Reading a minibinder interface on an aspartyl protease, one mutant at a time

A single tyrosine gives this site its character. It stands on a strand in the middle of the target's binding surface, offering a broad aromatic face and a polar hydroxyl, so a binder can meet it with greasy side chains, hydrogen-bonding ones, or both. The target is an aspartyl protease from the TACK group, possibly one domain of the full protein. The binder is a 64-residue minibinder.

Structures and outcomes alike are computed: "better" and "worse" describe predicted interface quality, and no experiment stands behind them.

Target sequence: MALRVRLRIRGSETSITTSALVNSGFEAEEPQLVIPIKLAEALSLTNLQASIEDLSVAGGGRVSGYRIEERISVELIMEDRKPVKAEAVATILPGEGEVIISDNLASNLGIVILDPHKGLWCLRDELNRRERTTVQSEKWI

Starting binder sequence: SPEELLEELLDELAAAKSDAEKNEVWSELVRKAAPLTQGERMALFVKAFDEAAKRGLQAESMVR

Modelled complex:
């Protein structure tokens, strides 16, 4: 069961737009995203100061990754309106192959989940007026 | 050494029976890599991910 959106992620010298998983159950007190190691390398984020962080996951487990100390800029990309911008904590998880956003970040981007099984969503200001669909997953291998 | 950590990771991923077990193996790599320099850690992570992918050992998702 997956809802994905297009997210532009600003790195040290460039930005990359890719799919981001929304409804993973990733809960965080901050706007946060998980970045695969291959994407972090492509964004030149691997050179930034980072520290070990444990993340809580759905189902009661935890995973360890590298939290980048400086927040980064992300943008929700839509073809028919201006992007929605947010600042977020980025955490590199070496074993993860796709971008995943926390519930807090999804909220800051204005994402409303309409039907998680069918992959339907809208922006908060589009409620009852527009439905958007999930995008295809992009794995960073 | 990074080479020993890589071998441990790959052996443990191959033995893992669930995504939860694989997630713990990856998390242990992160913790064991702490004494390495940042450049060594990131190179190790890239290599580990590449090798795990080649062998079909990746978890479906670490966060779910």
């Amino acid at each position: 069961m997956a809802l994905r959106v297009r997210l532009r992620i600003r790195g040290s010298e460039t930005s990359i737009t890719t799919s981001a998983l929304v409804n993973s159950g990733f809960e965080a007190e901050e706007p946060q995203l998980v970045i695969p190691i291959k994407l972090a390398e492509a964004l030149s984020l691997t050179n930034l100061q980072a520290s070990i962080e444990d993340l809580s996951v759905a189902g009661g487990g935890r995973v360890s990754g590298y939290r980048i100390e400086e927040r980064i800029s992300v943008e929700l990309i839509m073809e028919d309106r201006k992007p929605v911008k947010a600042e977020a904590v980025a955490t590199i998880l070496p074993g993860e192959g796709e971008v995943i956003i926390s519930d807090n970040l999804a909220s800051n981007l204005g994402i409303v989940i309409l039907d998680p099984h069918k992959g339907l969503w809208c922006l908060r200001d589009e409620l009852n007026r527009r439905e958007r669909t999930t995008v295809q997953s992009e794995k960073w291998i | 050494s990074p080479e020993e950590l890589l071998e441990e990771l790959l052996d443990e991923l191959a033995a893992a029976k669930s995504d939860a077990e694989k997630n713990e193996v990856w998390s242990e790599l992160v913790r064991k890599a702490a004494p390495l320099t940042q450049g060594e850690r990131m190179a190790l992570f890239v290599k580990a991910f590449d090798e795990a992918a080649k062998r079909g050992l990746q978890a479906e998702s670490m966060v779910r």

The tyrosine is Y66 of the target. Around it lie the hydrophobic residues I52, I92 and P94. To one side is a helix carrying I37, K38 and E41; to the other, a polar strand edge with R62 and S64. The binder covers all this with its helix 2, its helix 3 and its C-terminal loop. Each mutant below is compared with the best design so far, which at first is the starting design.

1. What happens when S27G and V46N are made together? S27, on binder helix 2, lies against the target's V63 and S64, and its side chain hydrogen-bonds to the backbone of S64. V46, on helix 3, rests on I37 and E41. Result: this mutant is predicted to bind more weakly, and the best design so far stays. G27 has only slight contact with S64, while N46 hydrogen-bonds to K38 and E41 but leaves I37. One likely reason is that glycine has no side chain with which to replace serine's hydrogen bond.

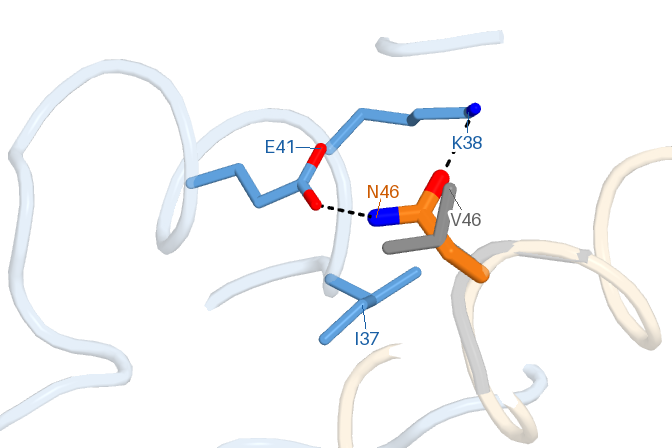
Close-up of V46N, with the old side chain in gray, the new one in orange and target residues I37, K38 and E41 in blue. These views use one predicted model apiece and draw its polar contacts as dashes; the text counts only contacts that most of the models share.

2. Can the patch around Y66 accept more polarity, through A34S and M42Q? A34, on helix 2, makes only light contact with I52 and Y66. M42, on helix 3, is buried against T46, Y66 and I92. Result: predicted affinity falls, so neither substitution is kept. S34 touches the target as lightly as A34 did. Q42 hydrogen-bonds to E41 and T46 but no longer covers Y66 or I92. Probably the polar amide is a poor substitute for methionine beside these two residues.

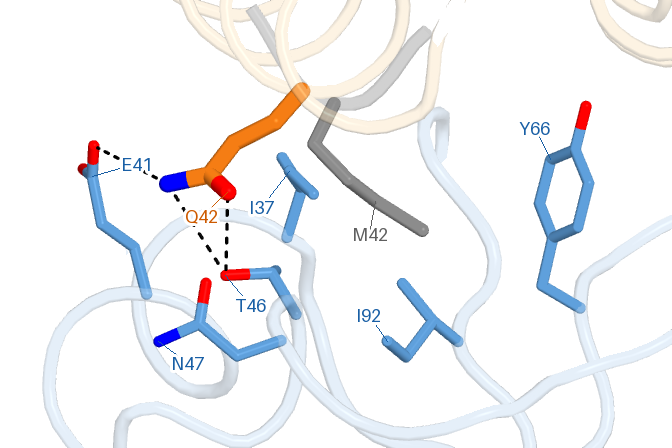
Close-up of M42Q, with target residues I37, E41, T46, N47, Y66 and I92.

3. How do V30K and R41S affect the centre of the interface? V30, on helix 2, nestles among I52, S64, G65, Y66 and P94. R41, on helix 3, lies along Y66 and hydrogen-bonds to it. Result: the mutant is predicted to bind far more weakly, and it is set aside. The model finds no dependable placement for the binder, so there are no new contacts to interpret. A plausible inference is that lysine's charge is costly in a pocket that suited valine, though losing R41 may matter as much.

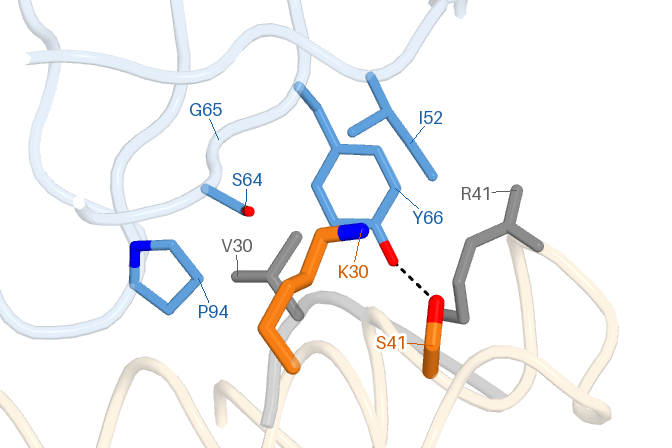
Close-up of V30K and R41S, with target residues I52, S64, G65, Y66 and P94.

4. What do W26L and R64A do at opposite edges of the site? W26, on helix 2, spreads over P94 and G95. R64, at the end of the C-terminal loop, rests on L21 and S24, with the target's like-charged R4 nearby. Result: predicted affinity drops, and the best design so far is unchanged. L26 only grazes G95, and A64 has faint contact with L21, N23 and I100. Elsewhere, Q38 loses its hydrogen bonds to the backbone of T46 and L48, and R41 loses its bond to Y66. Leucine probably offers too little surface to replace tryptophan's broad aromatic face, but R64A may contribute too.

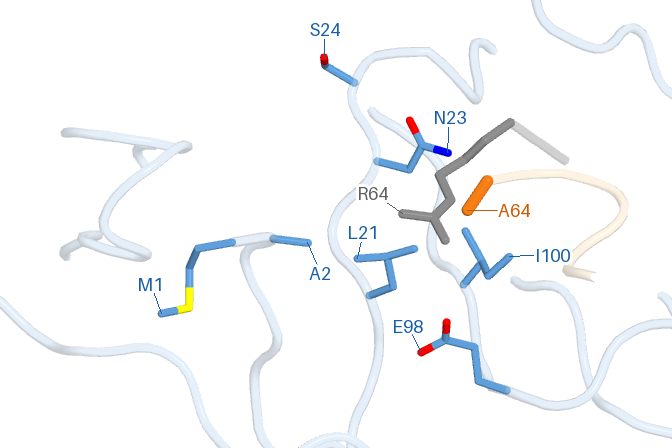
Close-up of R64A, with target residues M1, A2, L21, N23, S24, E98 and I100.

5. Is there anything to gain at the margin from N23M and E60N? The binder's N23, early in helix 2, sits against the target's V63. E60, in the C-terminal loop, has only passing contact with E96 and K139. Result: the prediction is essentially unchanged, so the best design so far is retained. M23 still covers V63, and N60 has no lasting contact. The likely reading is that methionine's extra greasy surface finds little more to cover here.

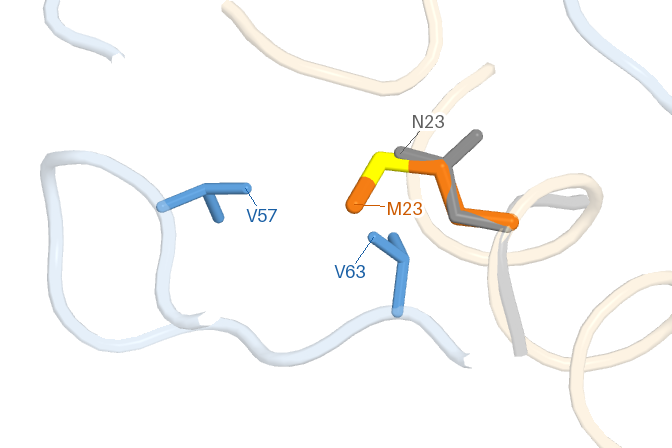
Close-up of N23M, with target residues V57 and V63.

6. Does a larger hydrophobic residue suit position 27, in a mutant with S27L and R64Q? S27 contacts V63 and S64 and hydrogen-bonds to the S64 backbone; R64 rests on L21 and S24, near R4. Result: this pair is predicted to bind more weakly and goes no further. L27 shifts to R62 and V63, and Q64 merely brushes A58. Hydrogen bonds from R31 to S64 and from S61 to E96 also vanish. Leucine cannot make serine's side-chain hydrogen bond, which may explain part of the drop.

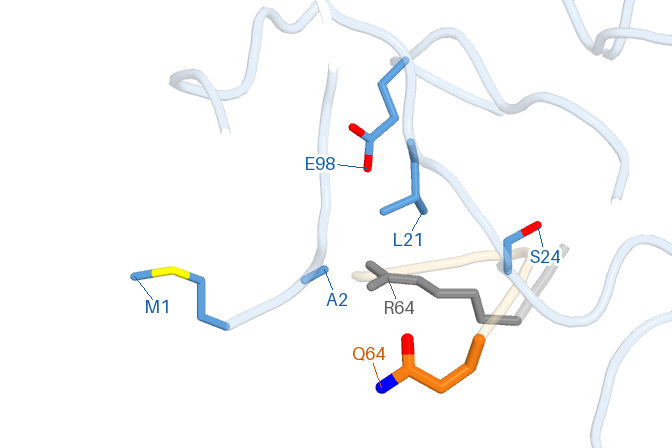
Close-up of R64Q, with target residues M1, A2, L21, S24 and E98.

7. What if the charge facing the strand edge is changed, with R31H and A33T? R31, on helix 2, hydrogen-bonds to S64 but lies close to the target's R62, another positive charge. A33, on the same helix, lightly touches Y66. Result: predicted affinity rises, and both substitutions are carried forward in a new best design so far. H31 hydrogen-bonds to D54 as well as S64, while T33 touches Y66 no more than alanine did. Relief of the repulsion between R31 and R62 is a reasonable inference, although the two substitutions were not separated.

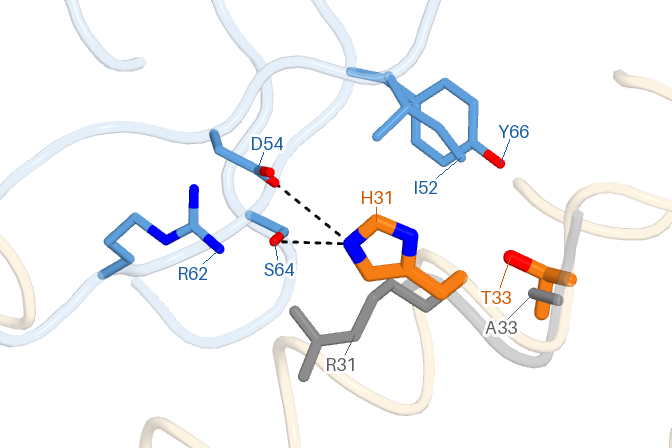
Close-up of R31H and A33T, with target residues I52, D54, R62, S64 and Y66.

8. Can the C-terminal loop be made greasier with S61P and V63I? The binder's S61 hydrogen-bonds to E96, and its V63 sits against F26 and I100. Result: the mutant is predicted to bind more weakly and is dropped. P61 now lies on L21 and E98, and I63 reaches F26, V57, L93 and the target's own V63. Farther off, V30 loses G65 and M42 loses I92. Proline has no hydroxyl to bond with E96, a possible cost that the added hydrophobic contact does not repay.

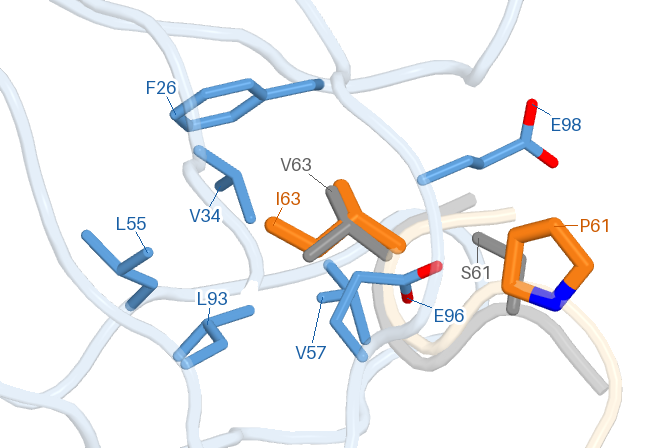
Close-up of V63I and S61P, with target residues F26, V34, L55, V57, L93, E96 and E98.

9. How does the site respond to S27E and R41Y? S27 touches S64 and hydrogen-bonds to its backbone; R41 lies along Y66 and hydrogen-bonds to it. Result: predicted affinity falls by a large margin, and the best design so far holds its place. E27 forms a salt bridge with R62 and hydrogen-bonds to S64, but it also sits near the negative D54. Y41 still stacks up against Y66 without the hydrogen bond. Q38 gains a bond to the A50 backbone and F49 gains P94, while N23 loses V63 and V30 loses G65. The missing bond to Y66 may be part of the cost.

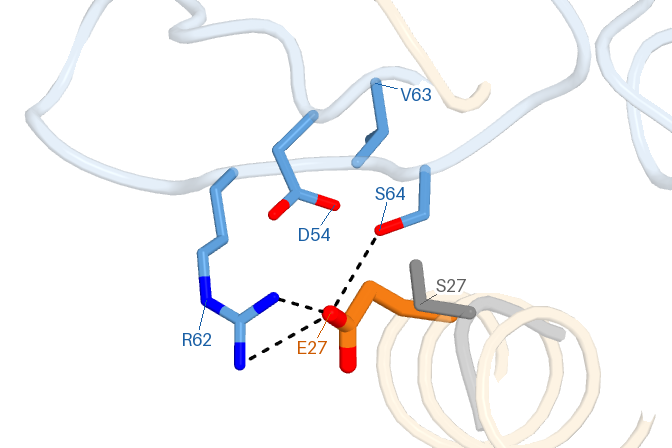
Close-up of S27E, with target residues D54, R62, V63 and S64.

10. What do W26E and F49L do to the two large aromatic residues? W26 covers P94 and G95. F49, on helix 3, reaches I37, K38, G95, E96, G97 and I141. Result: the mutant is predicted to bind far more weakly and is not kept. E26 only skims G95, and L49 has slight contact with I37 and P94. H31 gains I52 and the binder's V63 gains L21, but Q38 loses its bonds to the T46 and L48 backbone, and V30's backbone loses its bond to Y66. Both new side chains cover less of the target's hydrophobic surface, which probably hurts.

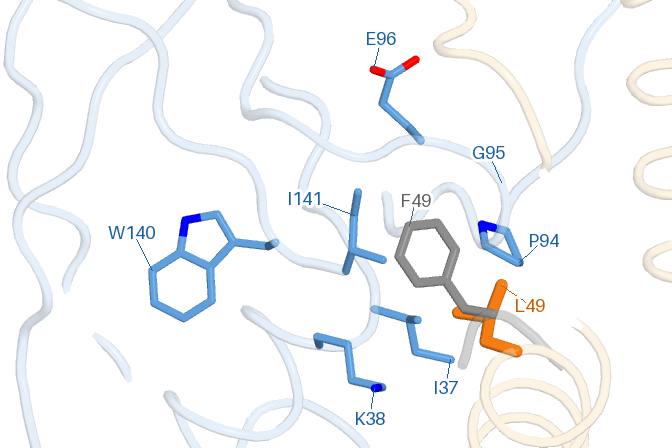
Close-up of F49L, with target residues I37, K38, P94, G95, E96, W140 and I141.

11. Is shape enough at position 30, or does greasiness matter, when V30T joins V46H? V30 contacts I52, S64, G65, Y66 and P94, and its backbone hydrogen-bonds to Y66. V46 rests on I37, K38 and E41. Result: predicted affinity declines, and neither substitution is adopted. T30 keeps most of its neighbours and adds a hydrogen bond to the S64 backbone, but leaves P94. H46 bonds to E41 and gives up I37, which M42 picks up; F49 loses K38. Threonine is close to valine in size but more polar, so the loss of hydrophobic character is a fair suspect at position 30.

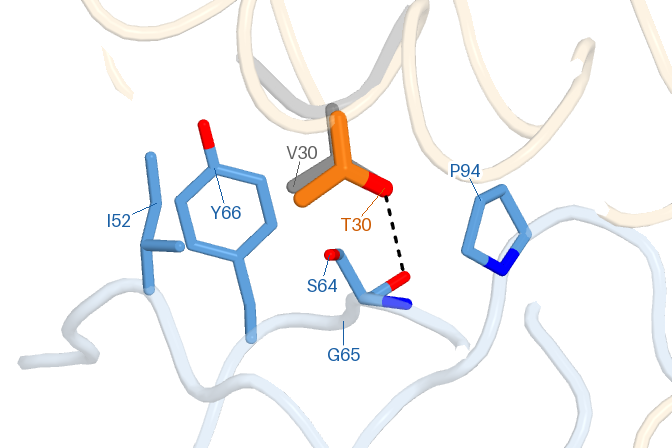
Close-up of V30T, with target residues I52, S64, G65, Y66 and P94.

12. What comes of adding an aromatic ring and a negative charge, as S27Y and V63D? S27 touches S64 and bonds to its backbone; the binder's V63 contacts F26 and I100. Result: no real change is predicted, and the best design so far stays in place. Y27 spreads over D54, R62, V63 and S64, whereas D63 only brushes S24, V57 and A58. E24 gains a salt bridge with R62, H31 gains I52 and S61 bonds to E98. Against that, V30's backbone loses Y66 and M62 loses G95 and E96. Gains and losses may simply offset each other.

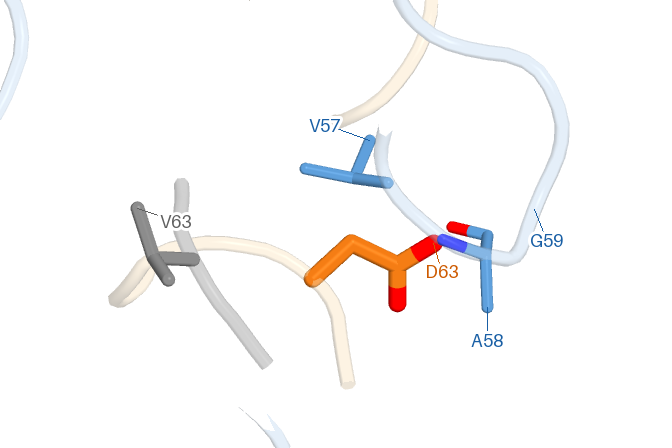
Close-up of V63D, with the old binder laid onto the new pose and target residues V57, A58 and G59.

13. How much do small chemical changes matter in Q38E and F49Y? Q38, on helix 3, hydrogen-bonds through its side chain to the backbone of T46 and L48. F49 covers I37, K38, G95, E96, G97 and I141. Result: the mutant is predicted to bind more weakly, so it is passed over. E38 bonds to the A50 backbone instead, and Y49 keeps every neighbour but G97. Since Y49 changes so little, the swap of a neutral amide for a negative charge at position 38 is the likelier cause, though this is not isolated.

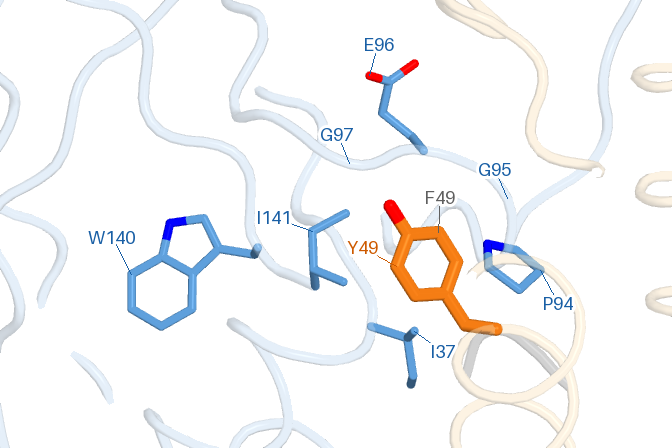
Close-up of F49Y, with target residues I37, P94, G95, E96, G97, W140 and I141.

14. Does the interface need a large residue at position 49, in a mutant carrying S27E and F49S? S27 bonds to the S64 backbone, and F49 makes its wide set of contacts from I37 to I141. Result: predicted affinity stays about level, and the best design so far is kept. E27 hydrogen-bonds to S64, side chain and backbone, with D54's like charge nearby. S49 has only faint contact with I37, K38, P94 and I141, and N23 loses V63. The contacts do not explain why so much lost surface costs so little.

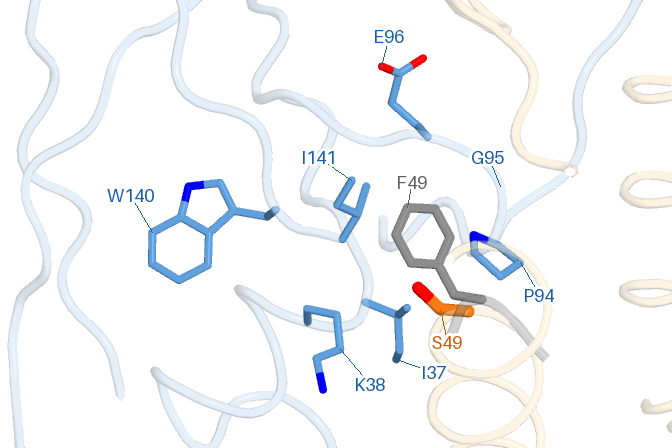
Close-up of F49S, with target residues I37, K38, P94, G95, E96, W140 and I141.

15. Can proline be placed at two positions, S27P and R64P? S27 sits within helix 2, touching S64 and bonding to its backbone. R64 now has only light contact with the target's N23 and A58. Result: this mutant is predicted to bind more weakly, and it is discarded. P27 leans on R62, while P64 settles on V57 and A58 and its backbone hydrogen-bonds to the target's N23. The binder's N23 loses V63. Proline generally fits badly inside a helix, so S27P is a plausible source of the loss.

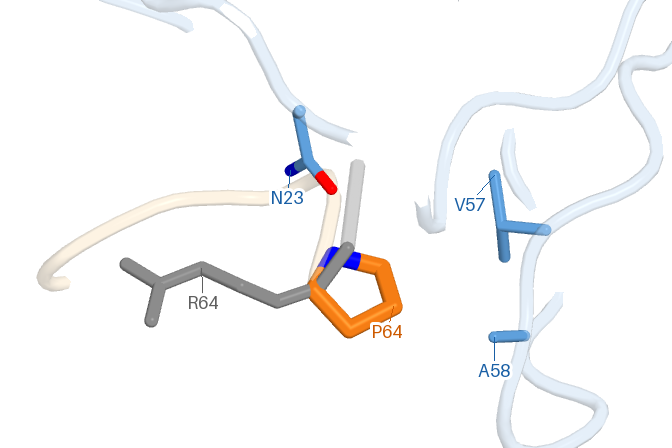
Close-up of R64P, with target residues N23, V57 and A58.

16. How do H31Y and F49D compare with the residues they replace? H31 hydrogen-bonds to D54 and S64, and F49 covers the surface from I37 to I141. Result: predicted affinity falls, leaving the best design so far as it was. Y31 rests on I52 and keeps the bond to D54 but not S64. D49 retains only I37. V30 also loses G65, R41 its bond to Y66, and M42 its contact with I92. A charged aspartate is a poor match for I37 and I141, a likely part of the problem.

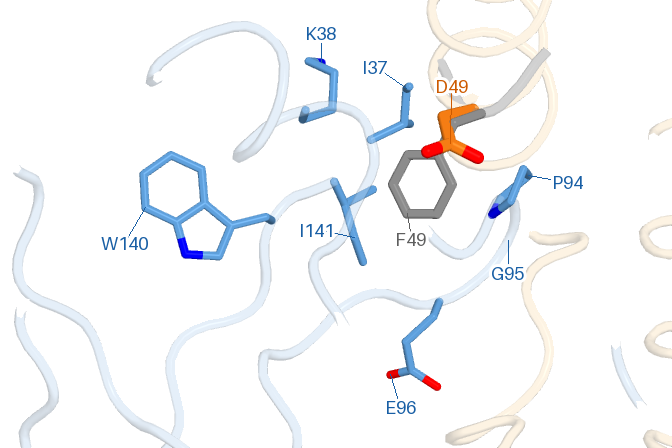
Close-up of F49D, with target residues I37, K38, P94, G95, E96, W140 and I141.

17. What if an aromatic residue leaves helix 3 and another enters the loop, through F49Q and M62F? F49 has its usual broad contacts. M62, in the C-terminal loop, covers V63, L93, G95 and E96, and its backbone hydrogen-bonds to E96. Result: the mutant is predicted to bind more tightly, and both substitutions join the best design so far. Q49 keeps I37, K38 and I141; F62 concentrates on V63 and L93. A53 and Q58 now reach I141, and Q58's side chain bonds to the G95 backbone, while V30 loses G65. Phenylalanine's hydrophobic ring suits V63 and L93, but the credit is shared with F49Q.

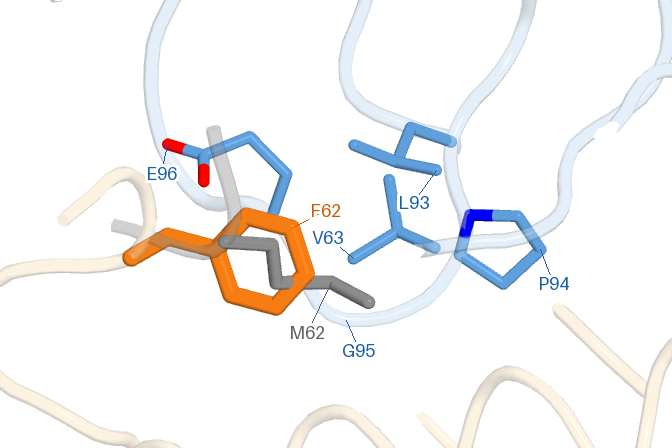
Close-up of M62F, with target residues V63, L93, P94, G95 and E96.

18. What do M42Q and F62M do in this new setting? M42 lies against T46, Y66 and I92, and F62 against V63 and L93. Result: predicted affinity falls sharply, and the mutant is rejected. Q42 keeps T46, with a hydrogen bond, but abandons Y66 and I92. M62 recovers G95, E96 and the backbone bond to E96. V30 regains G65 and Q49 bonds to the G95 backbone, yet V46 loses I37, Q49 loses K38 and A53 loses I141. Losing hydrophobic cover over Y66 and I92 is the clearest likely cost.

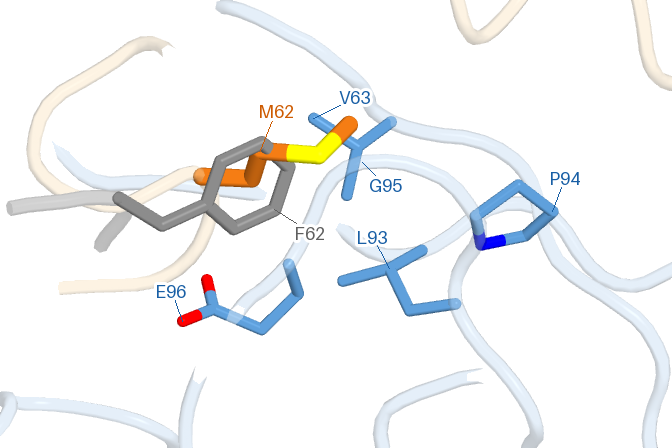
Close-up of F62M, with target residues V63, L93, P94, G95 and E96.

19. And what if M42Q comes with L29F instead? L29, on helix 2, has no lasting contact with the target, while M42 covers T46, Y66 and I92. Result: the mutant is predicted to bind more weakly, and the best design so far remains. F29 still makes no steady contact, and Q42 again holds only T46. V30 regains G65 and Q38 bonds to the N47 backbone, but S27 no longer rests on V63 and S64, and V30's backbone loses Y66. The polar amide again seems a poor partner for Y66 and I92.

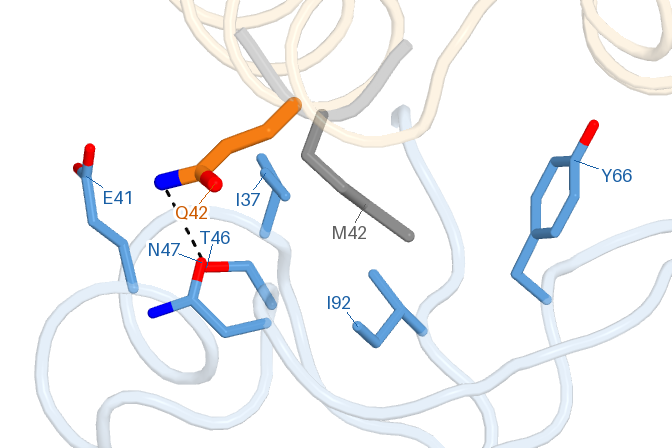
Close-up of M42Q, with target residues I37, E41, T46, N47, Y66 and I92.

The best design overall is therefore the mutant from paragraph 17, which carries R31H, A33T, F49Q and M62F. It is predicted to bind far more tightly than the starting design, with a confidently modelled interface.

Final binder sequence: SPEELLEELLDELAAAKSDAEKNEVWSELVHKTAPLTQGERMALFVKAQDEAAKRGLQAESFVR

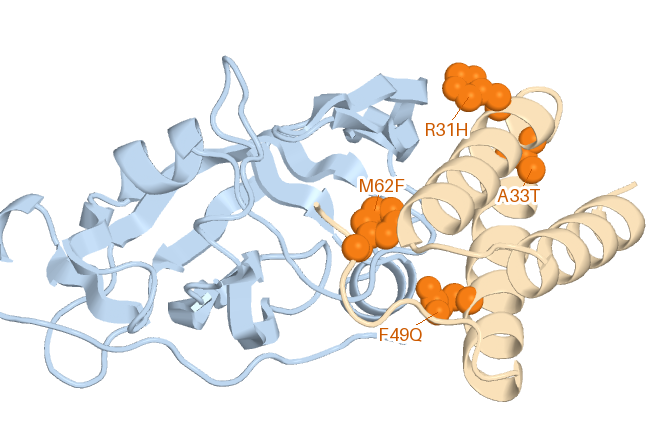
The whole final complex, with the target in pale blue, the binder in pale orange and the side chains that differ from the start as orange spheres.

What does this target want from a binder? Above all, the predictions favor hydrophobic cover around Y66. Position 42 makes the firmest case: methionine spans T46, Y66 and I92, and glutamine does worse beside three different partner substitutions. Position 30 favors valine; lysine and threonine both appear in weaker mutants, though never alone. At position 26, tryptophan over P94 and G95 looks better than leucine or glutamate, with the same caution.

Polar contacts matter where they are specific. R41 both covers Y66 and hydrogen-bonds to it, and the mutants with serine or tyrosine there fall far behind. S27E without R41Y costs little, which points towards R41 as important. Q38 is best left as a neutral amide that can reach the T46 and L48 backbone. At position 27, glycine, leucine and proline accompany losses, while tyrosine and glutamate can be tolerated; none improves on serine.

Near R62, histidine at position 31 seems preferable to arginine, and a second positive charge is best avoided. In the loop, phenylalanine at position 62 suits V63 and L93. Position 49 is more forgiving than its many contacts suggest: glutamine is in the best design and serine does little harm, but leucine, tyrosine and aspartate all appear in weaker mutants. F45, against I37, Y66 and P94, and D50, in a salt bridge with K38, were never varied; keeping them is sensible, but untested. In short, the predictions favor greasy side chains over Y66 and its neighbours, selective hydrogen bonds at the edges, and no stray charge or needless polarity in between.